The target was a thiol-disulfide isomerase, or thioredoxin, from Paenibacillus, possibly a single domain of the protein: MSNLDHSILSAGSNYPLDLLGLPTESEKIRLVCAVSLSCGHCLRLMPELKMFNESSPFEFLLITNGSEEDNEVVREQLGYNFHLISFADRPFVDIGIGGTPQTYFIDTRGKVISYKAIRQVNDLLDLWKEGDEIARSRSLS

The starting binder was a nanobody of 115 residues: QVQLQESGGGLVQPGGSLRLSCAASGSVSSLFYVGWYRQPPGKQREWVATISARGRIGYADSVKGRFAISRDNAKNTVYLQMNDLKPEDTAVYYCNAIVRGEESWGQGTQVTVSS

The predicted pose of the binder on its target:
């Protein structure tokens, strides 16, 4: 396929979880969300990510381009209880992120399920619903 | 509750410079970020630049290399140095801050760039 966005990883391909220090296999599907701490849209959206403090049938992982120290300030200021991953020393395109904020759902074998950019708060609600539907469809089979 | 007041706007010729100030008062401890936005005539408000509590800086592509944001913590003031100004930079410039998930805006300061 010519003219594909170089950064977006196709459904069914391996997500580079090793670059995030994460195991390939997992008990739950994972929702990886990447934000830039230098992006006004990201920064204004970030308080709304607190919704992912709630229990869900998927694991939520927040990737930032900040240091571990930056991430600790973010976590404390915004009251997050989920894991933040510092991805400061490499470009986000290495993990399939061409702009921020963007997300991937990743299955329990480390394969990409889907990609989605976040434009507004309602997109977060859609992501929650999508993750719930994916997880339920897998358990029913 | 953070109150924000912008200043430093004005009329300037293309290629000129201005420095905007955003003075923060009230419950200013632990500011998460402070940002500049602008609203050009007849258009929606757009992001310009941000500076975080730890000094991390970001710029919109349209101003990168021409604008510089900085912070004076002793004065609780954030600055936007605007160089090489262009007619498309004409807008009302607003200061924005987020403190513990709550957003505050200033009243705005007019910047006009015309020959």
């Amino acid at each position: 396929m010519s003219n594909l966005d170089h950064s977006i990883l196709s459904a069914g391909s391996n997500y580079p979880l090793d670059l995030l220090g994460l195991p390939t296999e997992s008990e739950k599907i994972r929702l990886v969300c990447a934000v830039s701490l230098s992006c006004g849209h990201c920064l204004r959206l970030m308080p709304e990510l607190k919704m992912f403090n709630e229990s869900s049938p998927f694991e939520f992982l927040l990737i930032t381009n900040g240091s571990e120290e930056d991430n600790e300030v973010v976590r404390e200021q915004l009251g997050y209880n989920f894991h933040l991953i510092s991805f400061a020393d490499r470009p986000f395109v290495d993990i399939g992120i061409g702009g921020t904020p963007q997300t991937y759902f990743i299955d329990t074998r480390g394969k990409v399920i889907s990609y989605k950019a976040i434009r507004q708060v309602n997109d977060l609600l859609d992501l929650w619903k999508e993750g719930d539907e994916i997880a339920r469809s897998r358990s029913l089979s | 509750q953070v109150q924000l007041q912008e200043s430093g706007g004005g009329l300037v010729q293309p290629g000129g410079s201005l420095r905007l100030s955003c003075a923060a008062s009230g419950s200013v401890s632990s500011l998460f970020y402070v940002g500049w936005y602008r609203q050009p005539p007849g258009k929606q408000r757009e992001w310009v630049a941000t500076i975080s509590a730890r000094g991390r800086i970001g710029y919109a592509d349209s101003v990168k290399g021409r604008f510089a944001i900085s912070r004076d913590n002793a004065k609780n003031t954030v600055y936007l140095q605007m160089n090489d100004l262009k007619p498309e930079d004409t807008a009302v410039y607003y200061c924005n801050a987020i403190v513990r998930g709550e957003e505050s805006w200033g009243q705005g300061t007019q910047v006009t760039v015309s020959s």

Residues are numbered sequentially along each chain, without an antibody numbering scheme. Every structure and every verdict on binding here came from computation, and none was measured.

The site on the target combined a loop and helix running from Leu37 to Pro47 with another running from Asn65 to Leu78. In the starting model, the binder's Phe32, in CDR1, rested on a hydrophobic patch formed by target Leu43, Met46, Val74 and Leu78. In CDR2, Arg54 and Arg56 made salt bridges with target Asp70. The target's Arg44 lay against the binder's Tyr33, Tyr37, Ile98 and Trp105 and paired with Glu103 of CDR3.

The first mutant had histidine in place of Ile57, in CDR2, and it probably bound the target far worse than the starting design. Ile57 had made a backbone hydrogen bond to target Ser38, whereas the mutant could not be placed reliably on the target. Histidine offers the same backbone groups, so that bond alone did not explain the loss. A polar ring may have been less able to hold this stretch of CDR2 in shape.

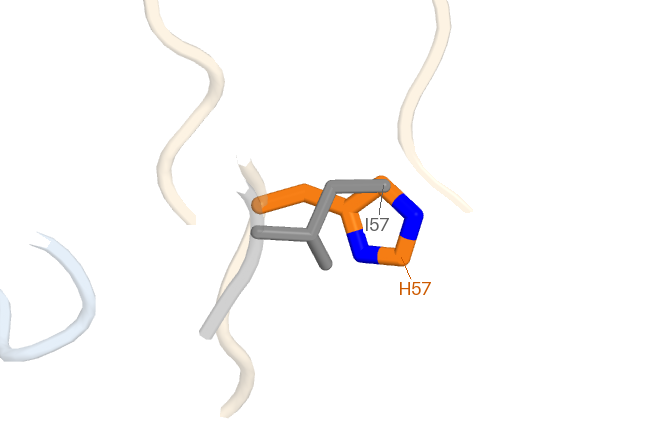
Histidine in place of Ile57, with no target residue near enough to draw; close-ups show the old side chain in gray, the new one in orange and target residues in blue. These views use one predicted model apiece and draw its polar contacts as dashes; the description keeps to bonds found in a majority of the models.

With glutamate in place of Asn96, in CDR3, the modelled complex seemed far more loosely bound. Asn96 had only grazed target Arg44, and after the mutation no dependable binding arrangement emerged. An acid near an arginine might suggest a salt bridge, but Arg44 already had a partner in the binder's Glu103. A longer, charged side chain may have been hard to bury there, and the starting design remained the running best.

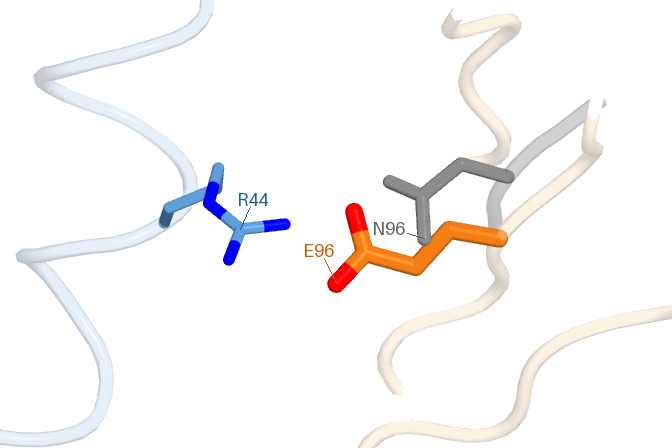
Glutamate in place of Asn96, shown with target Arg44.

The mutant with methionine in place of Leu31, in CDR1, outperformed the running best in predicted binding. Leu31 had made no consistent contact, while Met31 brushed target Gln77. Elsewhere, the binder's Ile98 stopped resting against target Arg44. The longer, more flexible methionine may have fitted the edge of the site more easily, although so light a contact hardly accounted for the gain. Met31 was carried forward.

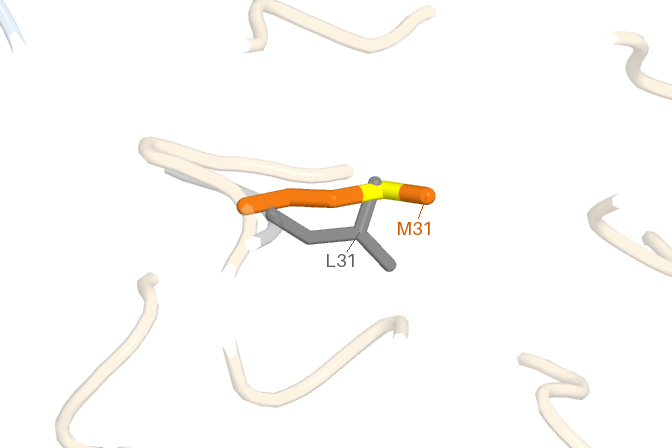
Methionine in place of Leu31, with no target residue close enough to appear.

The sequence containing leucine in place of Met31 and arginine in place of Gly58 was predicted to bind far more loosely. Met31 had lightly touched target Gln77, as Gly58 in CDR2 had touched target Ser38, but the mutant found no convincing position. Restoring leucine made this simply the starting design with Arg58, which pointed to the arginine as the main cause. A long side chain probably lacked room beside the target loop, and neither mutation was kept.

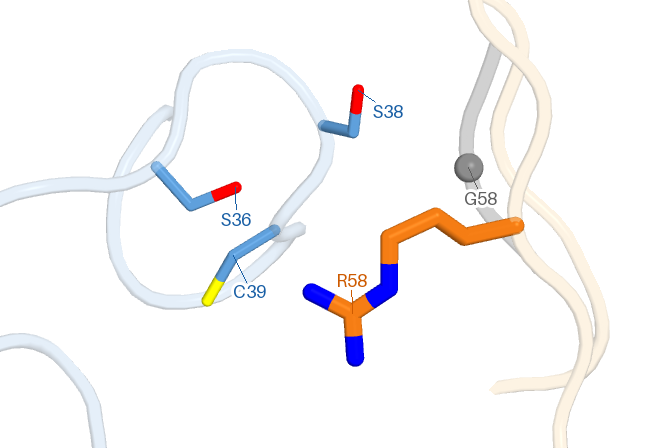
Arginine in place of Gly58, shown with target Ser36, Ser38 and Cys39.

A mutant with leucine in place of Phe32 and phenylalanine in place of Ile98 was expected to show far weaker binding than the running best. Phe32 had lain across target Leu43, Met46, Val74, Gln77 and Leu78, and Ile98 in CDR3 had leaned on target Pro47. The new complex was too uncertain for its contacts to be read. Leucine may have underfilled the hydrophobic patch, or phenylalanine may have crowded Pro47, but the effects could not be separated.

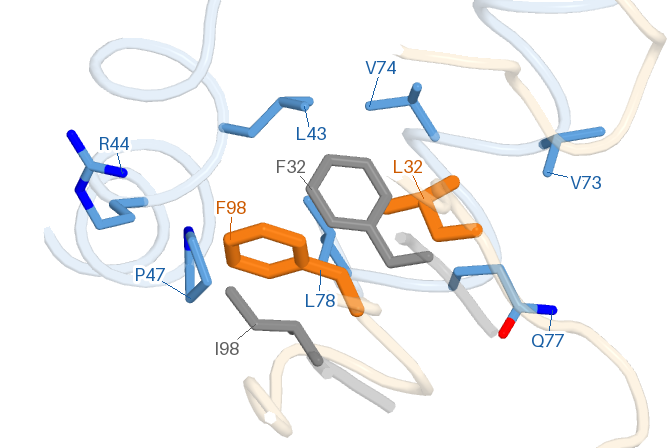
Leucine in place of Phe32 and phenylalanine in place of Ile98, with target residues including Leu43, Pro47, Val74 and Leu78.

With alanine in place of Met31 and leucine in place of Ile98, the binder outperformed the running best in the prediction. Ala31 kept a faint contact with target Gln77, and Leu98 skimmed target Pro47 and Leu78 where isoleucine had sat firmly against Pro47. The binder's Arg56 also settled against target Ser38 and lost its hydrogen bond to the backbone of target Asn65. Leucine branches farther from the backbone than isoleucine and may have fitted more comfortably, though the contacts gave no clear reason for the gain. Both mutations entered the running best.

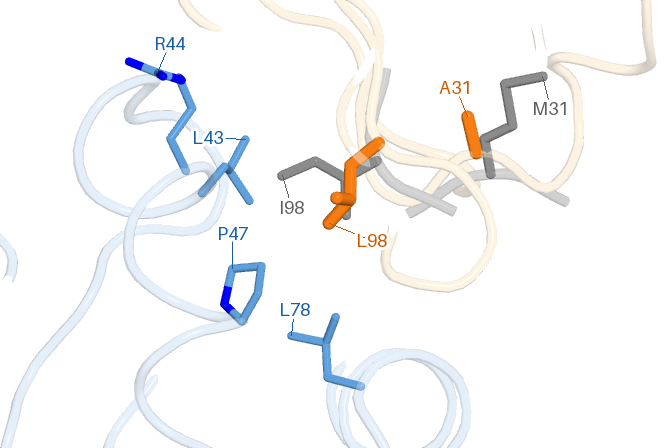
Leucine in place of Ile98 and alanine in place of Met31, shown with target Leu43, Arg44, Pro47 and Leu78.

The mutant with leucine in place of Phe32 and lysine in place of Arg56 probably bound the target far worse. Leu32 still reached target Val74 and Leu78 but gave up Leu43, Met46 and Gln77. Lys56 stayed against target Leu37 without the salt bridge to Asp70, suggesting that a positive charge alone could not replace arginine's reach and geometry. The binder's Trp47 also lost target Cys39, and a new backbone hydrogen bond from its Arg100 to target Gln77 did not compensate. Both mutated positions lost contacts, so either could have contributed.

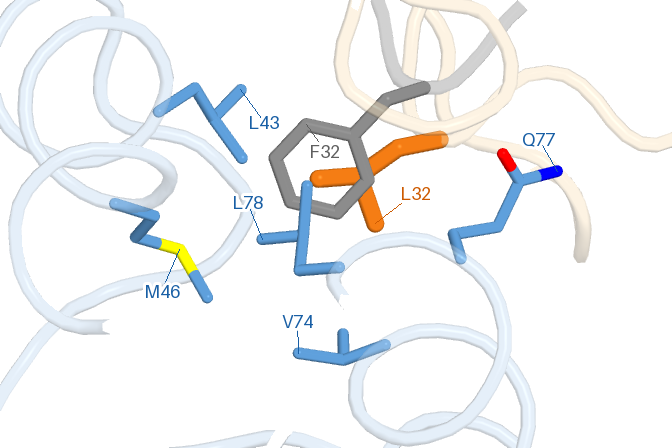
Leucine in place of Phe32, shown with target Leu43, Met46, Val74, Gln77 and Leu78.

With threonine in place of Ser52, in CDR2, the modelled complex seemed more tightly bound. Serine had made no lasting contact, whereas threonine nestled against target Leu43. Threonine keeps the hydroxyl and adds a methyl group, which plausibly filled a small gap beside that hydrophobic side chain. The binder's Arg56 regained its hydrogen bond to the backbone of target Asn65 and left Ser38, while its Arg54 lost a salt bridge with target Glu69. This mutant became the running best.

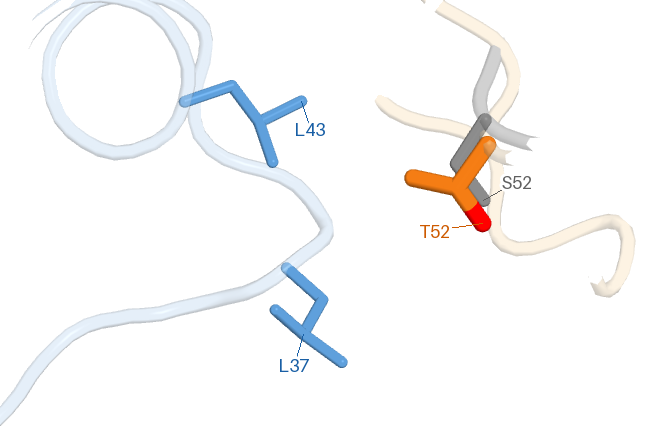
Threonine in place of Ser52, shown with target Leu37 and Leu43.

The mutant with methionine in place of Thr50, also in CDR2, underperformed the running best in computed binding. Thr50 had rested on target Leu43, and methionine reached both Leu43 and Arg44. Touching more of the target was therefore no guarantee of improvement. The longer side chain may have disturbed the closely surrounded Arg44, or paid a price for being held still. Thr50 stayed.

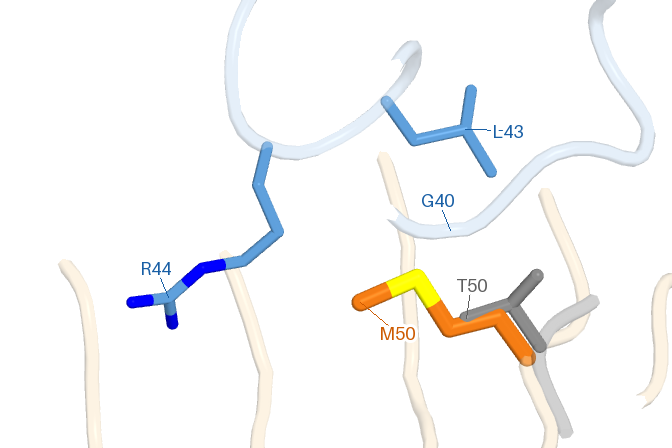
Methionine in place of Thr50, shown with target Gly40, Leu43 and Arg44.

The sequence containing glutamate in place of Arg56 and tyrosine in place of Gly58 was predicted to bind far more loosely. Arg56 had lain against target Leu37, hydrogen-bonded to the Asn65 backbone and paired with Asp70, while Gly58 had just reached target Ser38. No trustworthy complex was obtained for the mutant. Glutamate would bring a negative charge toward Asp70, and tyrosine would add a large ring where there had been no side chain, so either mutation might have been enough.

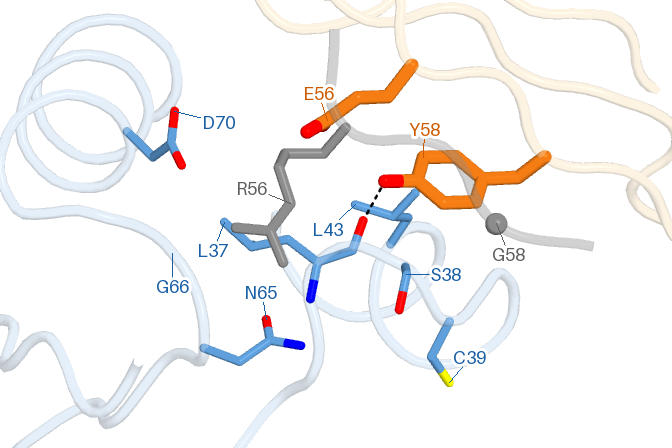
Glutamate in place of Arg56 and tyrosine in place of Gly58, with target residues including Leu37, Ser38, Asn65 and Asp70.

The mutant with leucine in place of Ile57 was expected to bind on par with the running best. Leu57 preserved the backbone hydrogen bond to target Ser38. Taken with the earlier histidine, this suggested that the position tolerated a similar aliphatic side chain, although bonding through the backbone did not make it open to any residue. Ile57 was retained.

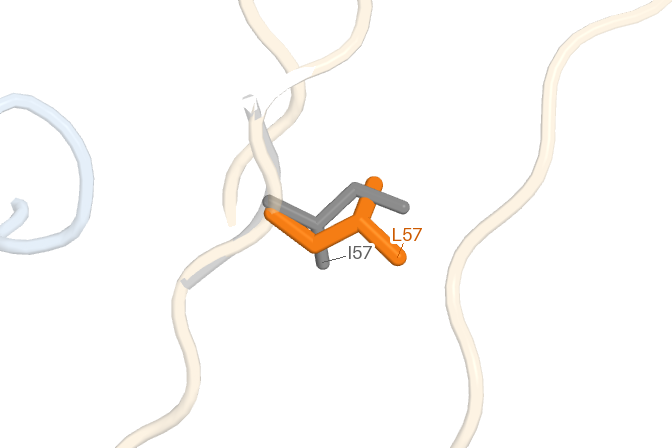
Leucine in place of Ile57, with no target residue within drawing distance.

With methionine in place of Ala31, the binder roughly matched the running best in predicted binding. Ala31 had by now formed a backbone hydrogen bond to target Gln77, and methionine made only a glancing contact with that residue. The tie hinted that Leu98 had mattered more than Ala31 in their joint gain, although Thr52 had since changed the background. Alanine stayed.

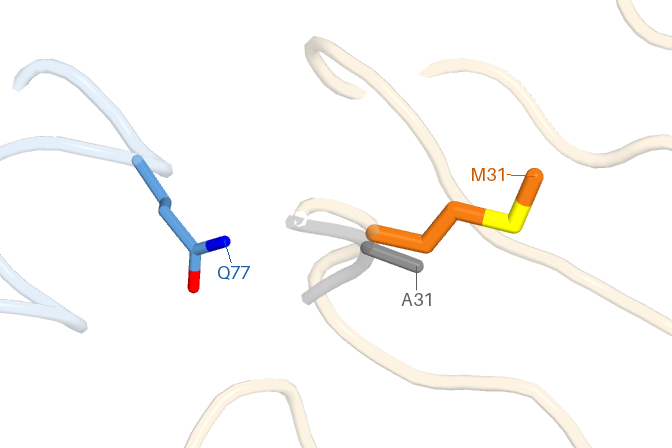
Methionine in place of Ala31, shown with target Gln77.

The mutant with lysine in place of Val99, in CDR3, probably bound the target about as well as the running best. Neither residue made a persistent contact with the target. The side chain presumably faced solvent, where a charge would be easy to accommodate but would add little. The mutation was not carried forward.

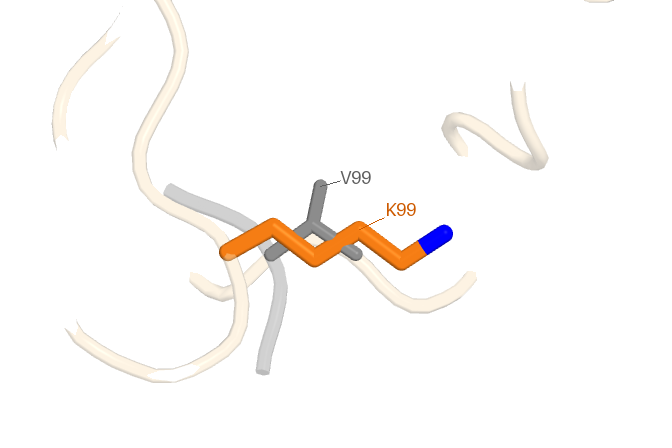
Lysine in place of Val99, with no target residue near enough to show.

With isoleucine in place of Thr52 and tryptophan in place of Gly58, the modelled complex seemed far more loosely bound. Thr52 had pressed against target Leu43 and Gly58 had brushed target Ser38, but the mutant had no well-defined placement. Isoleucine removed a hydroxyl and added bulk, which may have hurt. However, arginine, tyrosine and tryptophan at position 58 had each now accompanied a large loss, making crowding there a plausible shared cause.

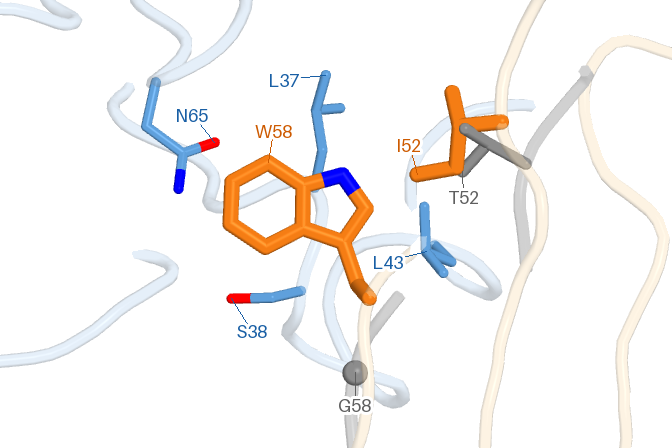
Isoleucine in place of Thr52 and tryptophan in place of Gly58, shown with target Leu37, Ser38, Leu43 and Asn65.

The sequence containing lysine in place of Ser30, in CDR1, was predicted to bind with essentially unchanged tightness. Both residues made a backbone hydrogen bond to target Gln77. The lysine side chain gained no partner, so its extra length and charge apparently made little difference. Ser30 was kept.

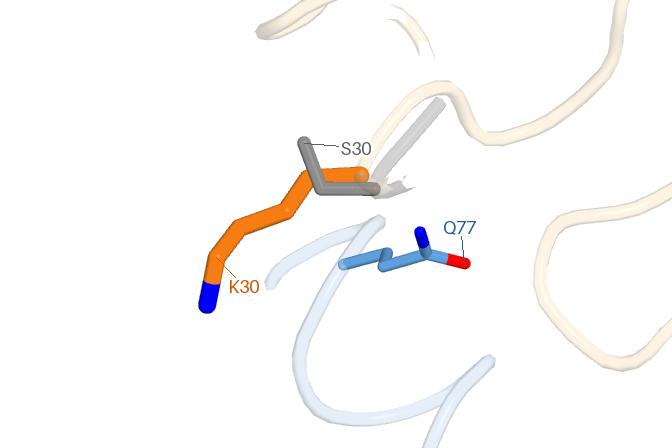
Lysine in place of Ser30, shown with target Gln77.

The best design overall carried alanine in place of Leu31, threonine in place of Ser52 and leucine in place of Ile98. Its interface was modelled with confidence, and its predicted binding was far better than that of the starting design.

Its sequence was: QVQLQESGGGLVQPGGSLRLSCAASGSVSSAFYVGWYRQPPGKQREWVATITARGRIGYADSVKGRFAISRDNAKNTVYLQMNDLKPEDTAVYYCNALVRGEESWGQGTQVTVSS

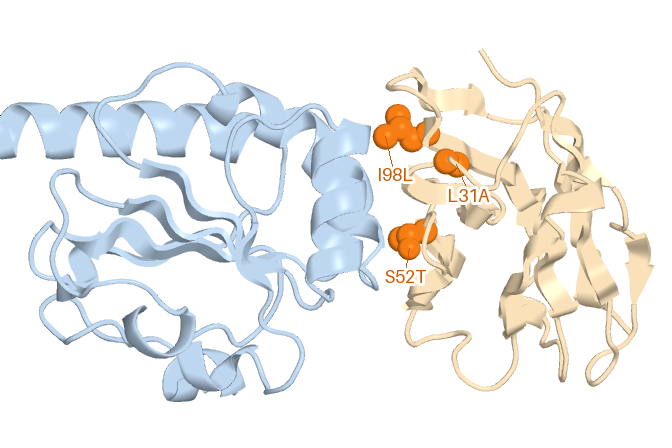
The whole final complex, with the target in pale blue, the binder in pale orange and the side chains that differ from the start as orange spheres.

Against this target, the predictions favored a binder that covered the hydrophobic patch around target Leu43 with an aromatic Phe32, supported by Tyr33 and compact threonines at positions 50 and 52. They favored keeping complementary charges on either side, with the binder's Arg54 and Arg56 facing target Asp70, and its Glu103 meeting target Arg44 alongside the rings of its Tyr33 and Tyr37. Framework Trp47 covered target Cys39 and Gly40. Backbone hydrogen bonds joined binder positions 30 and 31 to target Gln77, and position 57 to target Ser38.

Elsewhere on the binder, the predictions favored alanine or methionine at 31, an aliphatic residue at 57, glycine at 58 and, tentatively, leucine at 98, while lysine at 30 or 99 made little difference. They argued against methionine at 50, histidine at 57, glutamate at 96 and bulky side chains at 58. Shrinking Phe32 or replacing Arg56 also looked unfavorable, although those changes were only seen alongside other mutations.